# Nanobody design against an actinomycete Nudix hydrolase

The target is a Nudix hydrolase domain-containing protein from Actinomycetes, possibly a single domain of it: MLVVHPVYKDEWDVPGGIVEAGESPVSALLRELQEELGIAPPVGQLACVDWVPPAPPWDAGLMFVFNAGVLTDSQIAALRLQPEELDEYVFAPPADLDKLLPPGLARRMTAAILAADAGQTAYLEDGLIRLLP

Starting nanobody: QVQLVETGGGLVQPGGSLRLSCTASGFTFSDNAMTWYRQAPGKQRELVAVIGALRGRTNYTDSVRGRFTISRDNTKNMVYLQMNSLKPEDTAVYYCNVVDSDSWGQGTQVTVSS

The two are predicted to dock like this:
Amino acid sequence: MLVVHPVYKDEWDVPGGIVEAGESPVSALLRELQEELGIAPPVGQLACVDWVPPAPPWDAGLMFVFNAGVLTDSQIAALRLQPEELDEYVFAPPADLDKLLPPGLARRMTAAILAADAGQTAYLEDGLIRLLP
Amino acid sequence: QVQLVETGGGLVQPGGSLRLSCTASGFTFSDNAMTWYRQAPGKQRELVAVIGALRGRTNYTDSVRGRFTISRDNTKNMVYLQMNSLKPEDTAVYYCNVVDSDSWGQGTQVTVSS
């Protein structure tokens, strides 16, 4: 699991960004991966959609998490962090995510990994699986 | 082949301090993030602290944040863990490692007891 450190905050994060006007979620992910990391991995299955409650200054939102597969050694060697946005990265096993990421993000990414391994897409609210009748 | 040698453990009273050291070889040390783990009896090995290779950014598990400090010396291929304000729940065998390594050192025992 690729974990990154943004220059503008103390918390660690995962690669990605906000969907801009005129973009789909997949297009935004590909643009952000190229801009932030200089890579273009194939985008695979949607692993989860997570409704994130509002946390000022942020409104509530939807997070789309896609499976980008396992990066090849050549893709890892080609990583070029944009220094104005990211200053560090670490590859972490799934078991370490709750120690490295903020709690809500850790729940989301853990649920996403489980859903992707099962060939499923999970619906979450605040990083918790929401089963609907 | 990756080799990791941990030293600096011992018996200490609550509130005490220890400094752990790890000597690493068999890989390009300066290119790799380094991690300290610990394993208490009957528990799974857990992450304690990580230090990145690019800018040396650190992260810690919540139970040690503010008490432990991870650092590295790329000229000596060493990673350190300064442990302050030790508590009985910090009693464990401490290991260093590098990402994706299945090679583990023997670890160093830290025992905190009154």

The site centers on the target's strand from Asp87 to Ala92, flanked by His5, Trp12 and a helix bearing Asp96, Lys99 and Leu100. The binder's CDR2 lies against Glu88, while its framework meets the helix. Nanobody numbering is sequential.

All structures and outcomes here are computed, with nothing measured in a lab. Each mutant is compared with its parent, the best design so far.

## 1. Positions 33, 54, 55 and 99

Changing the binder's alanine 33 to proline, leucine 54 to isoleucine, arginine 55 to lysine and valine 99 to histidine is favored by the calculation. In CDR1, Pro33 adds the target's Tyr89 to its contact with Val90. In CDR2, Ile54 newly reaches Leu81 and Tyr89, while Lys55 keeps arginine's contacts. CDR3's His99 stays against Phe91.

The binder's Asp31 and Arg57 gain hydrogen bonds, though its framework loses a hydrogen bond and a salt bridge to the helix. Broader nonpolar packing may help, but no mutation can be credited alone. All four are carried forward.

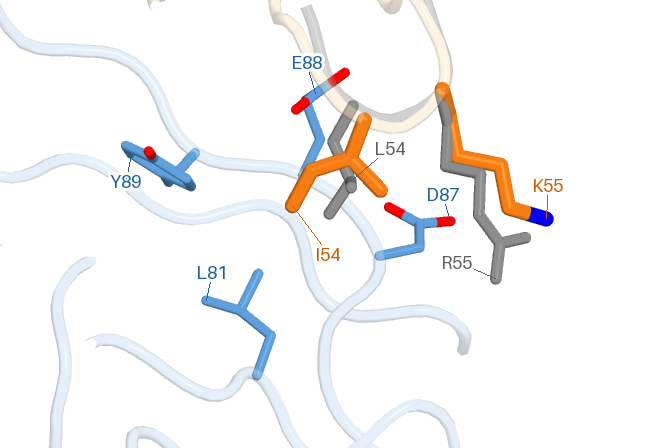
Isoleucine 54 and lysine 55 appear with the target's Leu81, Asp87, Glu88 and Tyr89, with old side chains gray, new ones orange and target residues blue. Each close-up shows one of several predicted models, with close polar atoms joined by dashes; the text goes by what most predictions agree on, which may be fewer bonds.

## 2. Position 51

The calculation is indifferent to isoleucine 51 to methionine in the binder's CDR2. Either side chain only grazes the target's Val90, and the parent stays.

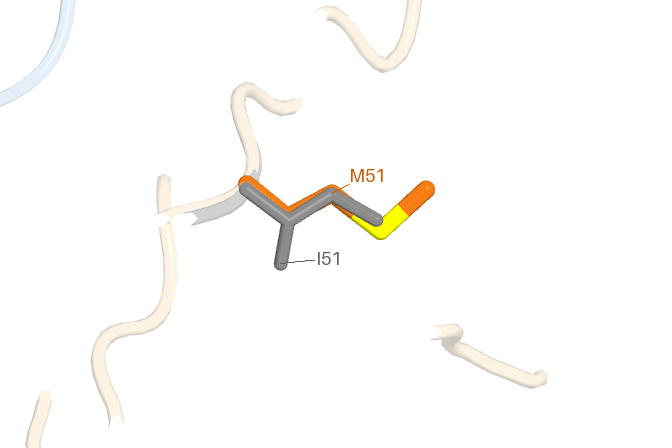
Isoleucine 51 to methionine is shown, with no target residue near enough to draw.

## 3. Position 51

Isoleucine 51 to phenylalanine is strongly disfavored, leaving no reliable pose. The slight target contact here does not explain this. A rigid ring may disturb the base of CDR2 where flexible methionine fits.

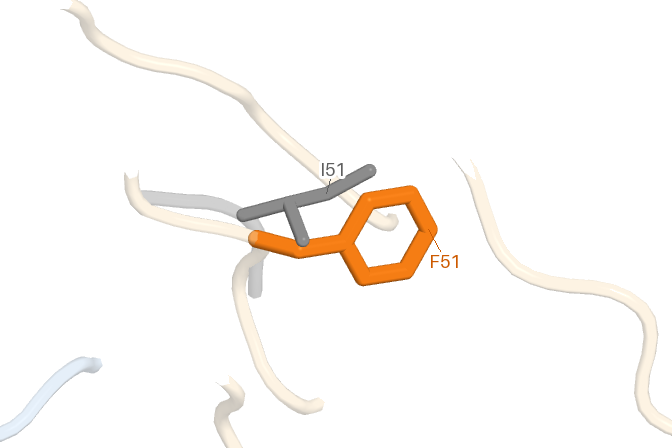
Isoleucine 51 to phenylalanine is shown without target residues, as none lies close enough.

## 4. Positions 30, 53, 54 and 55

Together, serine 30 to lysine, alanine 53 to serine, isoleucine 54 to leucine and lysine 55 to glutamate are heavily disfavored, and the binder cannot be placed confidently. In the parent, Ser30 has no steady contact, while residues 53 to 55 make backbone hydrogen bonds to the target's Glu88. Repulsion between the new glutamate and the target's Asp87 and Glu88 is a plausible but unisolated cause.

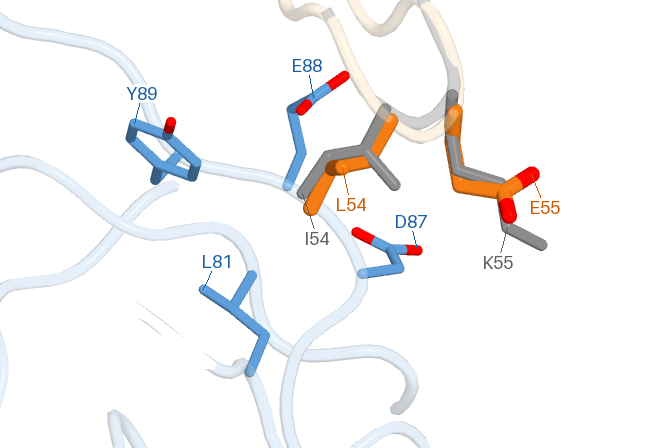
Leucine 54 and glutamate 55 are drawn with the target's Leu81, Asp87, Glu88 and Tyr89.

## 5. Positions 31, 56, 57 and 59

Aspartate 31 to lysine, glycine 56 to isoleucine, arginine 57 to leucine and asparagine 59 to phenylalanine are strongly disfavored as a set, with no dependable pose. All four original residues hydrogen bond to the target. Leucine cannot reproduce Arg57's salt bridge with the target's Asp87, and isoleucine may strain the glycine's turn, but these effects are inseparable here.

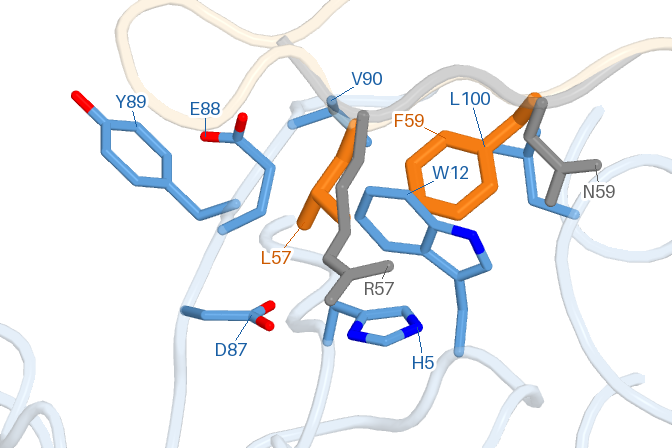
Leucine 57 and phenylalanine 59, laid onto the parent's pose, appear near the target's His5, Trp12, Asp87 and Leu100.

## 6. Position 59

The calculation sharply disfavors asparagine 59 to arginine and finds no convincing pose. This CDR2 asparagine nestles against the target's Trp12 and Leu100, hydrogen bonding to the latter's backbone. Arginine is probably too long, and it brings positive charge near the target's Lys99.

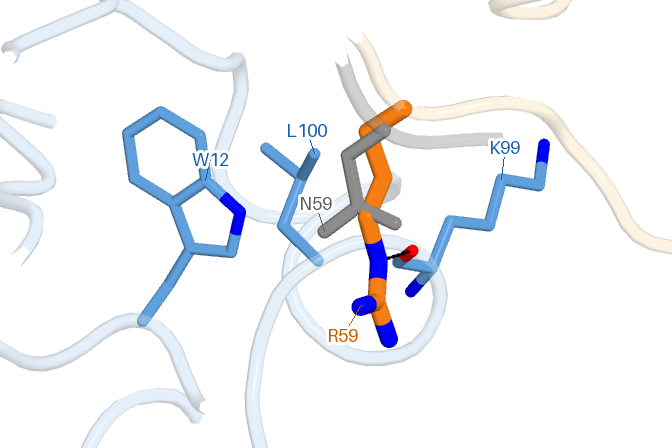
Asparagine 59 to arginine is shown beside the target's Trp12, Lys99 and Leu100.

## 7. Position 33

Proline 33 to asparagine is also strongly disfavored, and the pose becomes uncertain. The binder's proline rests on the target's Tyr89 and Val90. A polar amide likely suits that nonpolar patch poorly, and CDR1 loses proline's stiffness.

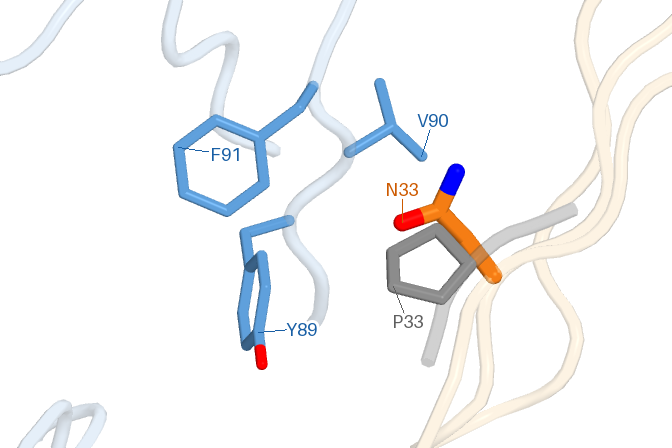
Proline 33 to asparagine appears with the target's Tyr89, Val90 and Phe91.

## 8. Position 100

Aspartate 100 to isoleucine, in the binder's CDR3, is favored. The aspartate brushes the target's Pro93 and the isoleucine brushes Asp73, so the contacts explain little. Removing a negative charge near an acidic surface may help. This mutant becomes the parent.

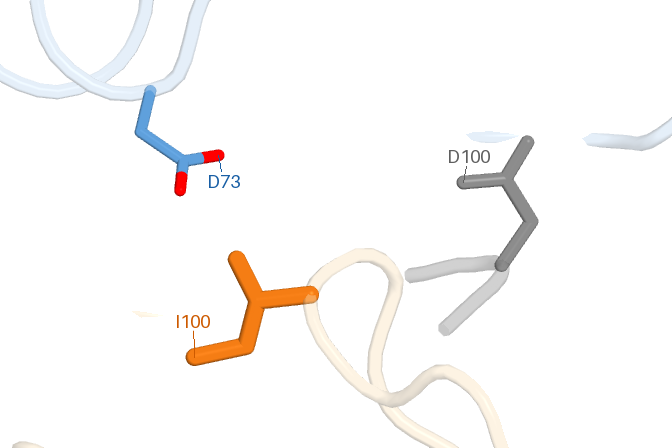
Aspartate 100 to isoleucine is shown near the target's Asp73, with the old binder laid onto the new pose.

## 9. Positions 33 and 99

Pairing proline 33 to alanine with histidine 99 to methionine is strongly disfavored. Alanine loses the target's Tyr89, while methionine spreads from Phe91 onto Val90 and Ala92. The framework contacts shift too: the binder's Tyr37 trades the target's Pro93 for Asp96, Glu46 leaves Lys99, and Leu47 loses its backbone hydrogen bond to Asp96. Methionine's wider reach does not rescue the pair.

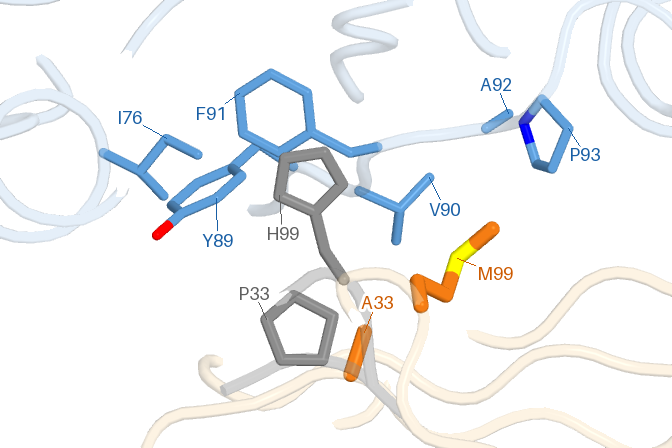
Methionine 99 and alanine 33 are drawn with the target's Ile76 and Tyr89 through Pro93.

## 10. Positions 52 and 57

Glycine 52 to alanine with arginine 57 to phenylalanine is heavily disfavored, giving no trustworthy pose. The binder's Gly52 skims the target's Glu88, Tyr89 and Val90, where even a methyl group might crowd the strand. Phenylalanine cannot replace Arg57's bonds to the target's His5 and Asp87. Either change could be responsible.

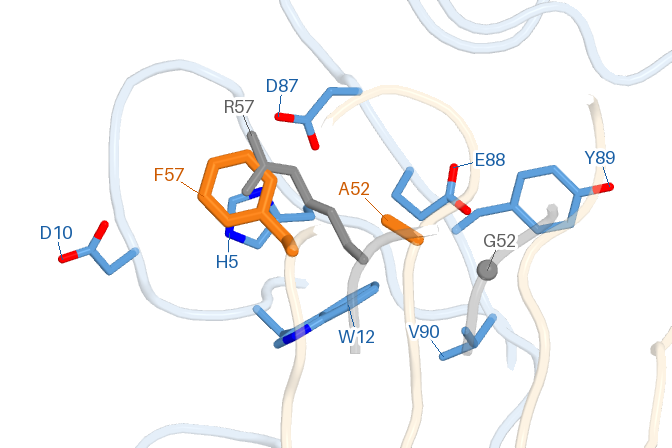
Phenylalanine 57 and alanine 52 appear near the target's His5, Trp12 and Asp87 through Val90.

## 11. Positions 53 and 99

The calculation strongly disfavors alanine 53 to methionine plus histidine 99 to phenylalanine. Met53 keeps the backbone bond to the target's Glu88 and adds packing on Tyr89, and the new phenylalanine still meets the target's Phe91. However, the framework contacts shift just as in mutant 9. Both mutants replace the binder's His99, hinting that it helps set the binder's angle.

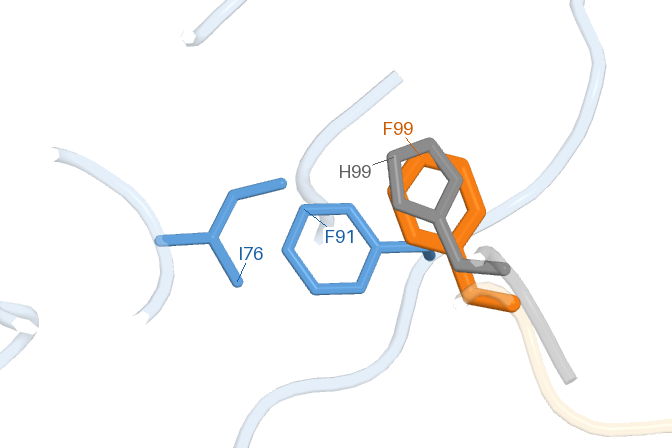
Histidine 99 to phenylalanine is shown with the target's Ile76 and Phe91.

## 12. Positions 53 and 59

Alanine 53 to serine with asparagine 59 to aspartate is favored. Ser53 retains the backbone bond to the target's Glu88. Asp59 still lies against the target's Trp12 and Leu100, but now hydrogen bonds to Trp12 instead of the Leu100 backbone. A carboxylate is a good acceptor for tryptophan's ring NH, which may outweigh some packing lost on the target's Leu100 and Asp87. The mutations are untested separately, and both enter the parent.

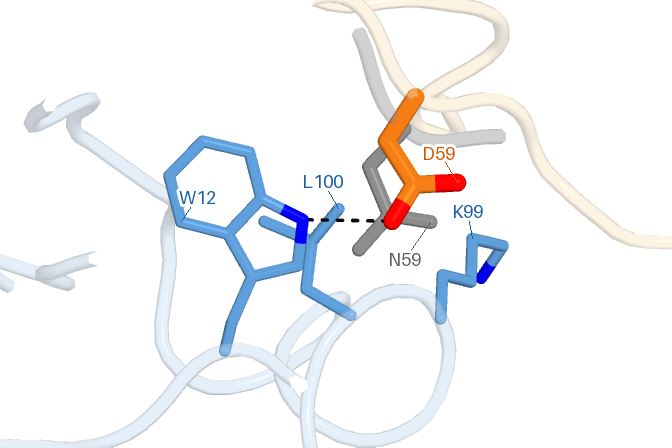
Asparagine 59 to aspartate appears beside the target's Trp12, Lys99 and Leu100.

## 13. Position 59

Aspartate 59 to leucine is disfavored. Leucine is similar in size and still contacts the target's Trp12 and Leu100, but the hydrogen bond to Trp12 disappears, as does the backbone bond from the binder's Leu47 to Asp96. Packing alone appears insufficient here.

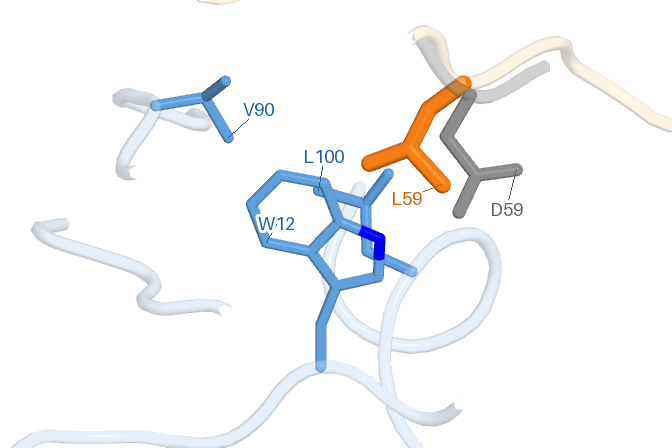
Aspartate 59 to leucine is drawn with the target's Trp12, Val90 and Leu100.

## 14. Positions 30 and 32

Serine 30 to arginine with asparagine 32 to glutamine is essentially neutral, so the parent remains. Neither CDR1 position holds a steady contact in the parent, and Gln32 merely brushes the target's Ile76, consistent with both lying at the interface's edge.

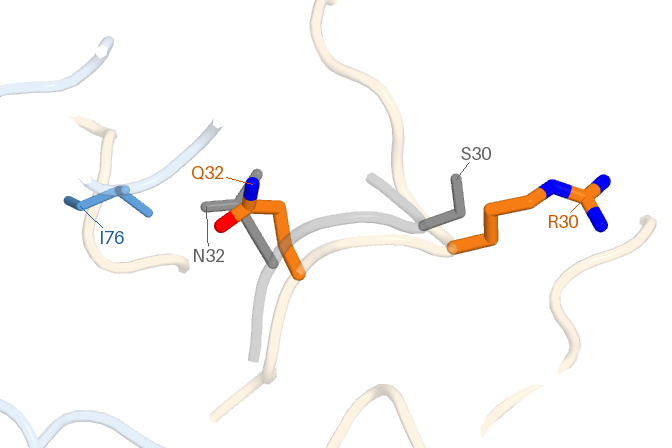
Glutamine 32 and arginine 30 are shown with the target's Ile76.

## 15. Positions 50 and 59

Valine 50 to leucine combined with aspartate 59 to glycine is strongly disfavored. Leu50 extends from the target's Val90 to Leu100, but Gly59 abandons Trp12 and scarcely reaches Leu100. The lost aspartate is a likely cause given mutant 13, though Leu50 may contribute.

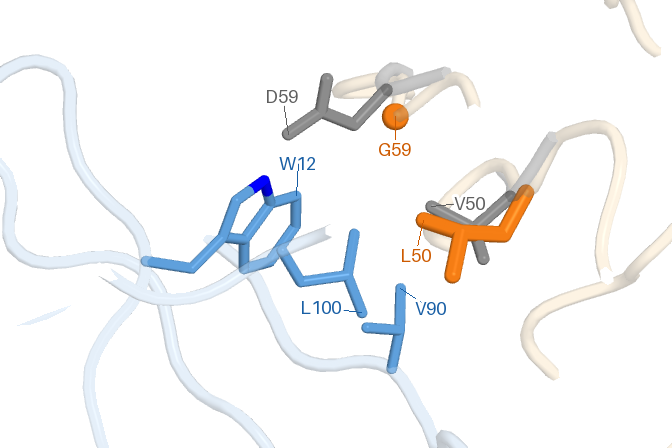
Leucine 50 and glycine 59 appear with the target's Trp12, Val90 and Leu100.

## 16. Positions 31 and 33

The calculation heavily disfavors aspartate 31 to asparagine with proline 33 to valine, and no clear pose emerges. Asparagine could in principle preserve Asp31's backbone bond to the target's Tyr89. Suspicion therefore leans toward losing the proline against Tyr89 and Val90, as in mutant 7.

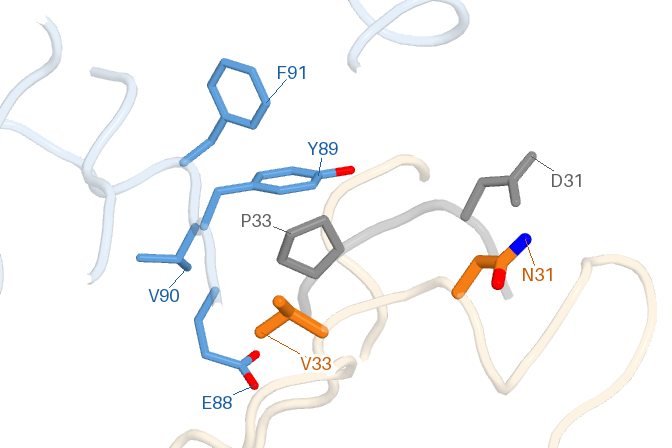
Valine 33 and asparagine 31 are drawn with the target's Glu88 through Phe91.

## 17. Positions 33, 52, 57 and 59

Proline 33 to leucine, glycine 52 to arginine, arginine 57 to methionine and aspartate 59 to phenylalanine are together strongly disfavored, without a reliable pose. They put bulk beside the target's strand and remove the side chains that bond to its His5, Asp87 and Trp12. No single culprit can be named.

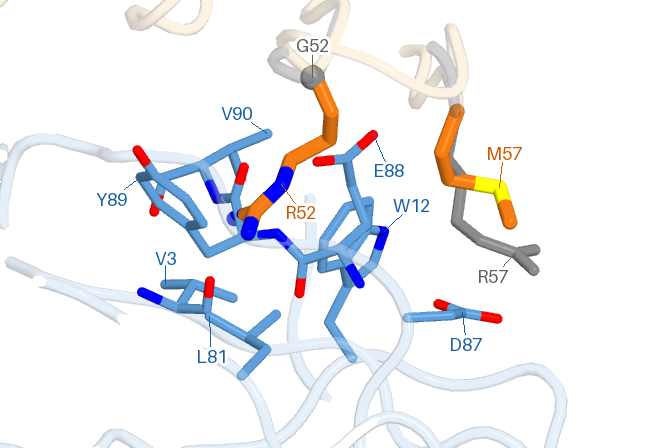
Methionine 57 and arginine 52, laid onto the parent's pose, appear near the target's Trp12, Leu81 and Asp87 through Val90.

## The resulting design

Mutant 12 is the best overall, combining the mutations from mutants 1, 8 and 12. The calculation favors it far above the start, with moderate confidence in the predicted interface.

Final sequence: QVQLVETGGGLVQPGGSLRLSCTASGFTFSDNPMTWYRQAPGKQRELVAVIGSIKGRTDYTDSVRGRFTISRDNTKNMVYLQMNSLKPEDTAVYYCNVHISDSWGQGTQVTVSS

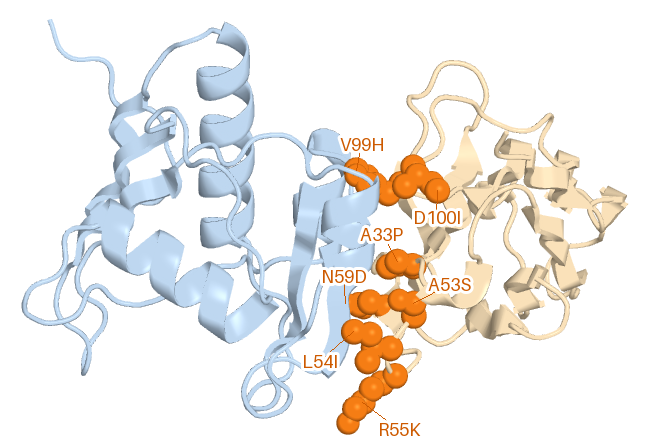
The final complex shows the target in pale blue, the binder in pale orange and side chains that differ from the start as orange spheres.

## What the predictions favor

The predictions favor a CDR2 whose residues 53 to 57 make backbone hydrogen bonds to the target's Glu88. The binder's Arg57 pairs with Asp87 and His5, and position 59 does best with a short hydrogen bond acceptor, such as aspartate facing Trp12. Compact nonpolar side chains at binder positions 33, 50 and 54 cover the target's Val90, Tyr89 and Leu81. In CDR3, the favored designs keep His99 against the target's Phe91 and prefer isoleucine to aspartate at 100, while framework Tyr37, Leu47 and Thr61 rest on the helix and the adjoining Pro93.

Single mutations argue against phenylalanine at binder position 51, asparagine at 33, and arginine or leucine at 59. Combined mutations suggest, less firmly, avoiding negative charge at 55, side chains in place of Gly52 or Gly56, and replacements for Arg57 or His99.